Target: Putative gamma-glutamylcyclotransferase, from Bacteria candidate phyla. The sequence shown may be one domain of it.

Target sequence: MRGPSGNSRPCSVAGDDLLFVYGTLMRGFRLHALLEGRATYLTEATTPGLLFDLGSYPAALKSATGKIRGEVYRLADPGLWRALDSAEGSQYHREQAGIEQASGGRVGAYVYWYVGPLDGAVPIPGGDYRAHAPVRSIHHR

Starting binder, a nanobody: QVQLVESGGALVQPGGSLRLSCAASGFTVNDYVMRWYRQAPGKEREWVAGMNAGSDSTSYEDSVKGRFTISRDDARNTVYLQMNSLKPEDTAVYYCNVVVEKRYWGQGTQVTVSS

Every structure here is a model, and every effect on binding is a computed estimate rather than a laboratory measurement.

## Trial 1: V100D

Q: The binder's V100 sits in CDR3, making only slight contact with the target's L50 and T65. The mutation V100D puts a charged side chain there. Assess whether it damages binding to the target.

A: It doesn't; predicted binding is stable, and the starting design remains the incumbent. D100 gains a hydrogen bond to the target's T65, while the binder's Y32 stops packing on that same residue. The likely reading is a trade, with a new polar contact offsetting a lost aromatic one.

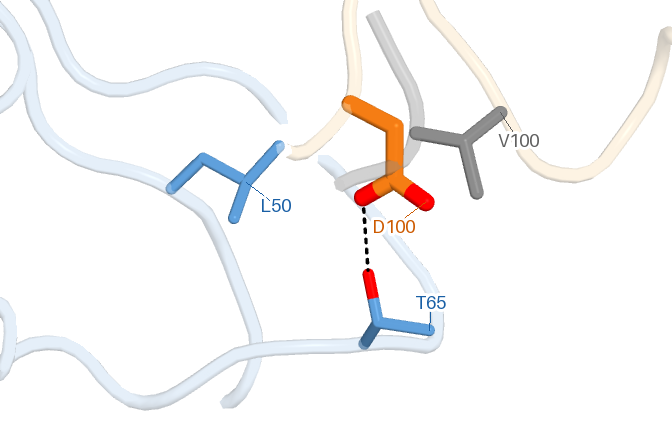
Close-up of V100D, with the old side chain in gray, the new one in orange and the target's L50 and T65 in blue. In every panel, a dashed line is a polar contact in that particular model; only those that persist from model to model count as bonds in the text.

## Trial 2: R103S

Q: R103, also in CDR3, hydrogen-bonds to the backbone of the target's L118 and A121 and packs against L118. Quick question: does R103S make the binder bind the target better?

A: Yes, predicted binding goes up, and R103S is carried forward in the new incumbent. Surprisingly, S103 has no steady contact with the target at all. Perhaps holding a long, charged side chain at this surface costs more than its hydrogen bonds return.

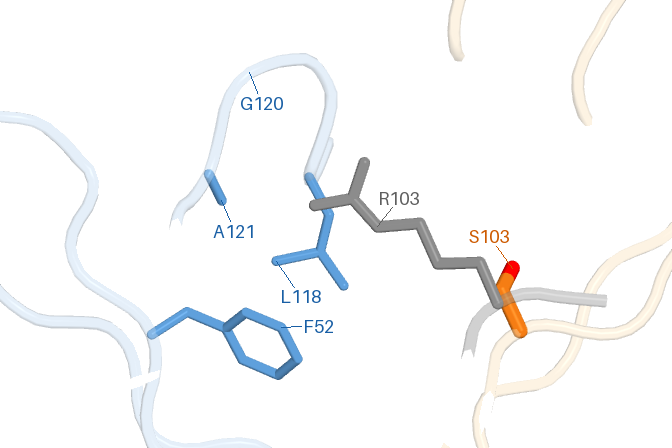
Close-up of R103S with the target's F52, L118, G120 and A121.

## Trial 3: S59Y

Q: In CDR2, the binder's S59 hydrogen-bonds to the backbone of S90, in a target loop. What does S59Y do to the strength of the complex?

A: It weakens it greatly, by prediction, so the incumbent keeps S59. The model finds no placement for this variant that can be trusted, which leaves no new contacts to read. Tyrosine is far larger than serine, and a lack of room is the plausible cause.

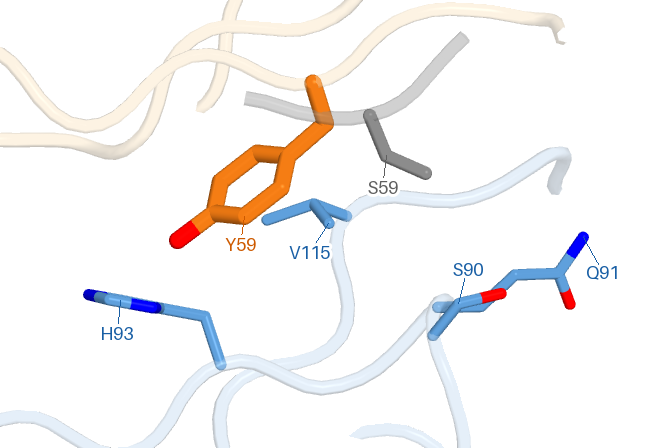
Close-up of S59Y with the target's S90, Q91, H93 and V115.

## Trial 4: N52L

Q: N52 is a central CDR2 residue. It packs on the target's K62 and V115 and hydrogen-bonds to E95. Please excuse the basic question, but what does N52L do to affinity for the target?

A: It reduces it, according to the prediction, and N52 stays. L52 packs on K62, E95, W113 and V115, and the binder's S59 picks up a hydrogen bond to H93. The hydrogen bond from position 52 to E95 is gone, but with so much packing gained, the contacts alone don't explain the drop.

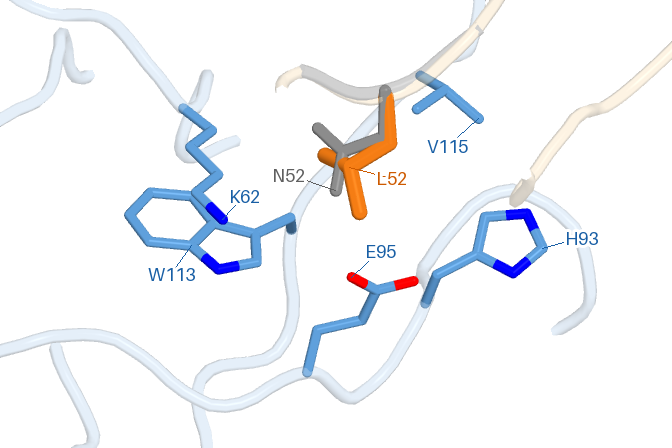
Close-up of N52L with the target's K62, H93, E95, W113 and V115.

## Trial 5: N52Y

Q: Same position, same starting contacts with K62, V115 and E95, but now an aromatic side chain. Can the N52Y variant out-bind the incumbent?

A: No, it falls far short in the prediction, and the incumbent is unchanged. The modelled complex is too uncertain to say what Y52 touches. Tyrosine's bulk is the simplest suspect.

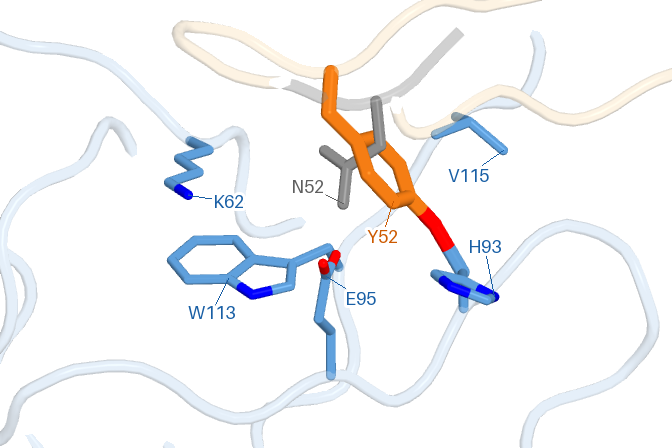
Close-up of N52Y with the target's K62, H93, E95, W113 and V115.

## Trial 6: G50H

Q: G50, in CDR2, has no side chain and only grazes the target's V115. Would it be possible to say how binding shifts, if at all, with the G50H variant?

A: It shifts sharply downward, by prediction, and G50 is kept. Again the model offers no reliable arrangement of the two proteins. Histidine puts a ring where there was only a hydrogen, so crowding is a reasonable inference.

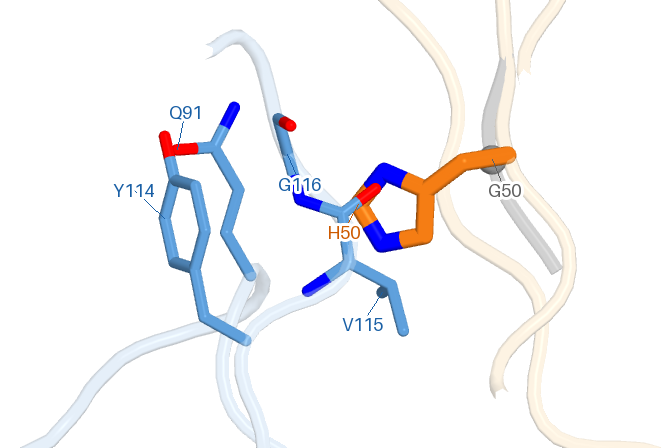
Close-up of G50H, laid onto the earlier design's pose, with the target's Q91, Y114, V115 and G116.

## Trial 7: Y32T

Q: The binder's Y32, in CDR1, packs on S63 in a target loop. Assess whether Y32T damages binding.

A: It does; predicted binding suffers badly, and the incumbent holds on to Y32. T32 makes only a glancing contact with the target's K62, and the packing on S63 is lost. Threonine is smaller and has no ring, so it probably can't cover the surface that tyrosine did.

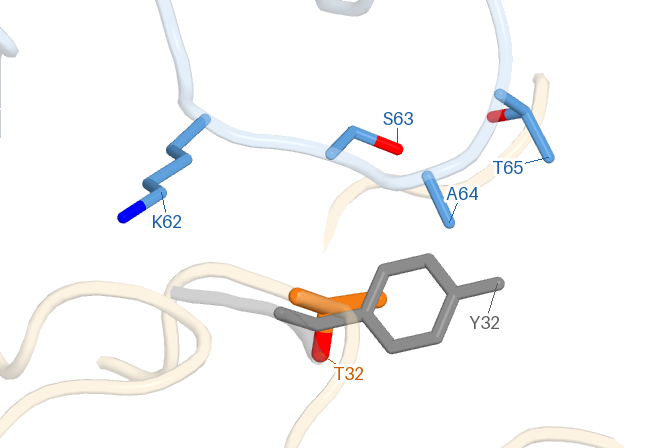
Close-up of Y32T with the target's K62, S63, A64 and T65.

## Trial 8: R35L

Q: R35, in CDR1, hydrogen-bonds to the backbone of the target's G116 and packs on L118. Quick question: does R35L improve binding?

A: No, it is predicted to bind worse, so R35 stays for now. L35 still packs on L118 but makes no hydrogen bond to G116. S59 and A53 gain contacts nearby, while V33 loses its packing on V115 and V99 its packing on L61. A side chain with no polar group probably can't satisfy the G116 backbone.

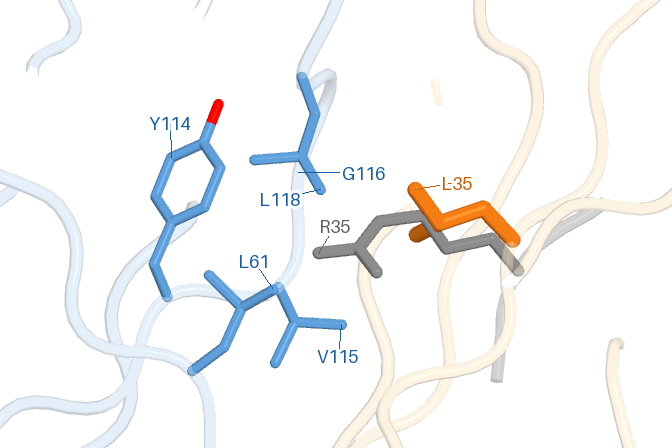
Close-up of R35L with the target's L61, Y114, V115, G116 and L118.

## Trial 9: R35Y

Q: Position 35 again, starting from the same arginine contacts with G116 and L118. What does R35Y do to the strength of the complex?

A: It strengthens it by a large margin, by prediction, and R35Y joins R103S in the new incumbent. Y35 keeps both the hydrogen bond to the backbone of G116 and the packing on L118, and adds packing on G116. Tyrosine likely suits the spot because it pairs a polar group with an uncharged aromatic ring.

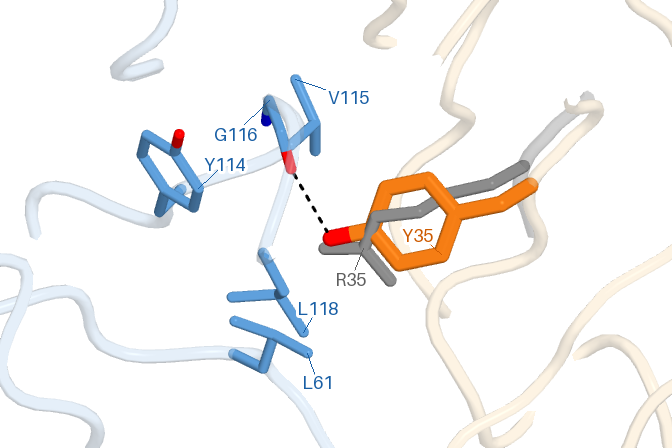
Close-up of R35Y with the target's L61, Y114, V115, G116 and L118.

## Trial 10: S57R

Q: S57, in CDR2, packs on the target's H93 and hydrogen-bonds to E95, both on a strand. Pardon a simple question, but what does S57R do to affinity?

A: It reduces it, the prediction says, and S57 remains. That is despite R57 packing on H93 and E95 and forming a salt bridge with E95. The contacts look richer, so they don't account for the loss; the size of arginine may be part of it.

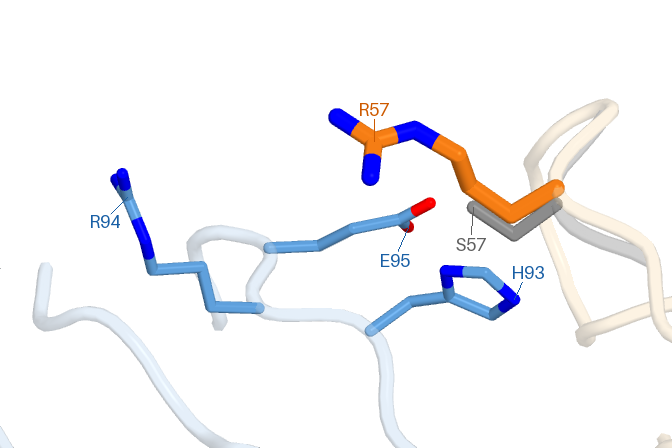
Close-up of S57R with the target's H93, R94 and E95.

## Trial 11: T58A

Q: T58, in CDR2, reaches the target's H93 through a hydrogen bond from its own backbone. Can the T58A variant out-bind the incumbent?

A: Yes, it can, by prediction, and T58A is carried forward with R35Y and R103S. A58 keeps the backbone hydrogen bond to H93, while S59 no longer packs on V115. The threonine side chain was evidently not needed for that bond, though the contacts don't show where the gain comes from.

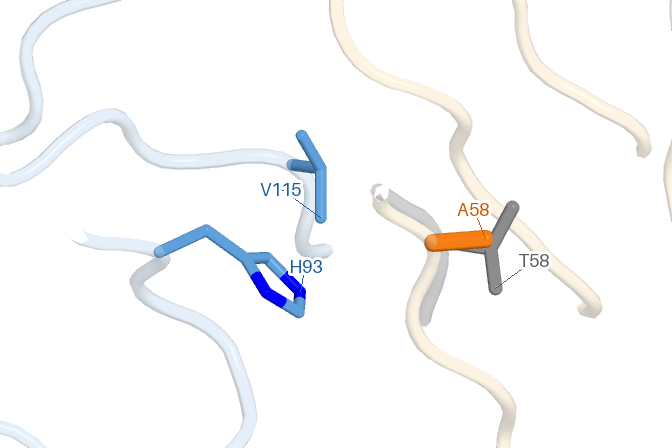
Close-up of T58A with the target's H93 and V115.

## Trial 12: N52R

Q: In the current incumbent, N52 hydrogen-bonds to the target's E95 and packs on V115. How does binding shift, if at all, with N52R?

A: It shifts strongly downward in the prediction, and N52 stays. One might expect arginine to pair with the negative E95, but the model can't place this variant with any certainty. Arginine's length is a likely obstacle.

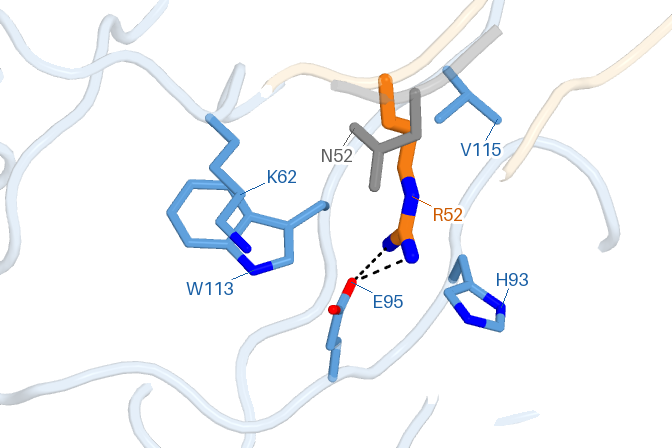
Close-up of N52R with the target's K62, H93, E95, W113 and V115.

## Trial 13: V33I

Q: V33, in CDR1, packs on the target's L61 and V115. Assess whether V33I, a small step up in size, damages binding.

A: It does; predicted binding falls far, and V33 is retained. I33 packs on the same two residues, but its neighbors change: Y35 loses its packing on V115, Y37 its hydrogen bond to the backbone of L118, and S59 its bond to the backbone of S90. The extra bulk may be disturbing the residues around it.

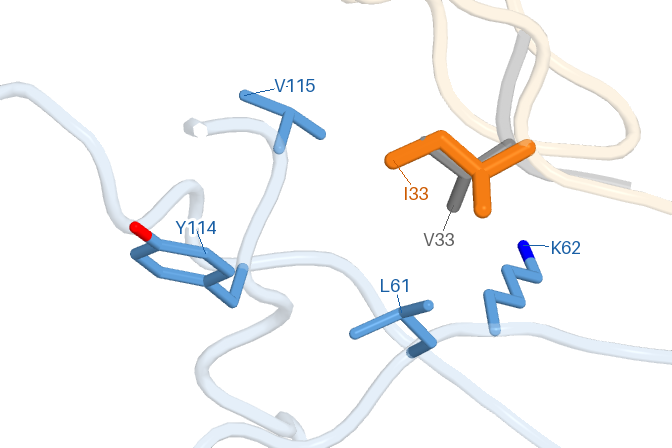
Close-up of V33I with the target's L61, K62, Y114 and V115.

## Trial 14: S55K

Q: S55, in CDR2, hydrogen-bonds to the target's E95. Does S55K make the binder hold on better?

A: No, it is predicted to bind much worse, and S55 stays. K55 packs on E95 but no longer hydrogen-bonds to it. Opposite charge alone apparently doesn't replace the short, polar serine.

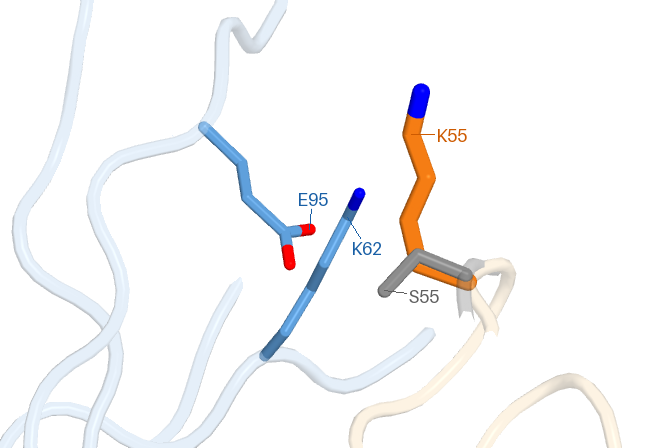
Close-up of S55K with the target's K62 and E95.

## Trial 15: N52V

Q: N52 still bonds to the target's E95 and packs on V115. What does N52V do to the strength of the complex?

A: Nothing notable, by prediction, so the incumbent stands. V52 gives up the hydrogen bond but packs on K62, H93, W113 and V115, and the binder's W47 now packs on V115. The added nonpolar packing probably makes up for the lost polar contact.

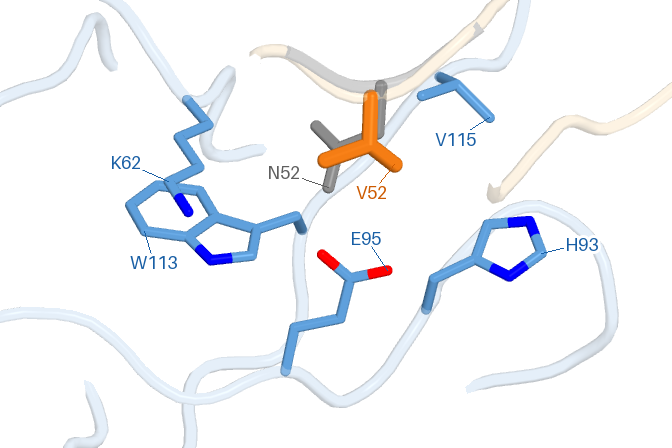
Close-up of N52V with the target's K62, H93, E95, W113 and V115.

## Trial 16: Y35L

Q: Y35 now packs on the target's V115, G116 and L118 and hydrogen-bonds to the backbone of G116. What does Y35L do to affinity?

A: It reduces it severely, by prediction, and Y35 is kept. L35 packs only on L118, and V33 loses its packing on V115, although S59 gains contacts there. Losing both the ring and the polar group is the likely reason.

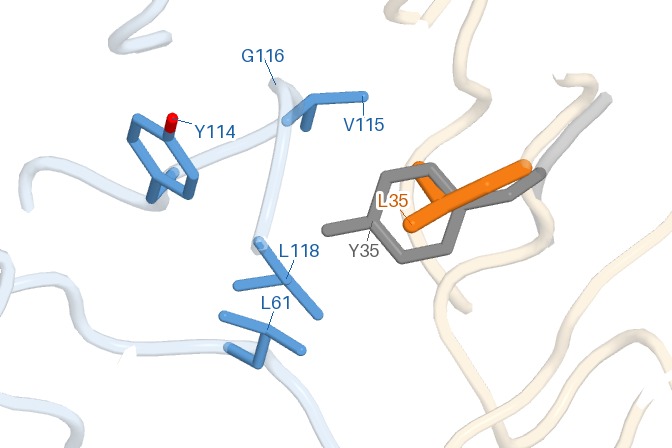
Close-up of Y35L with the target's L61, Y114, V115, G116 and L118.

## The best design

The overall best is the incumbent from trial 11, carrying R103S, R35Y and T58A. It is predicted to bind far better than the starting nanobody.

Final binder: QVQLVESGGALVQPGGSLRLSCAASGFTVNDYVMYWYRQAPGKEREWVAGMNAGSDSASYEDSVKGRFTISRDDARNTVYLQMNSLKPEDTAVYYCNVVVEKSYWGQGTQVTVSS

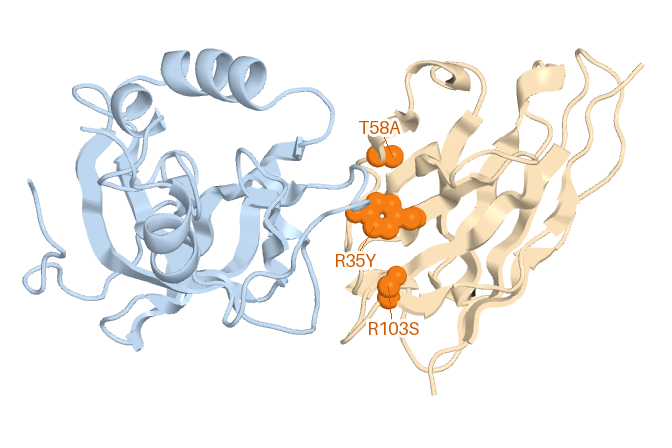
The whole final complex, with the target in pale blue, the binder in pale orange and the side chains that differ from the start as orange spheres.

## What this target wants from a binder

The predictions favor tyrosine at binder position 35, where it can both pack around the target's G116 and L118 and hydrogen-bond to the G116 backbone. Arginine does less well there, and leucine was worse in both trials. Position 32 also favors tyrosine over threonine, and position 33 favors valine over even the slightly larger isoleucine.

Facing the target's E95 and H93, CDR2 favors compact side chains. Serine is preferred at 55, 57 and 59, and glycine at 50. Position 52 accepts asparagine or valine about equally, while leucine is worse and tyrosine and arginine much worse; valine was tried in a later background, so that comparison is looser. Alanine beats threonine at 58, where the contact with H93 comes from the backbone.

In CDR3, serine is favored over arginine at 103, and position 100 tolerates valine or aspartate.

The main thing to avoid is bulk in CDR2, including long positive side chains aimed at E95: at 52, 55 and 57 they all lost ground. More contacts did not reliably mean better predicted binding.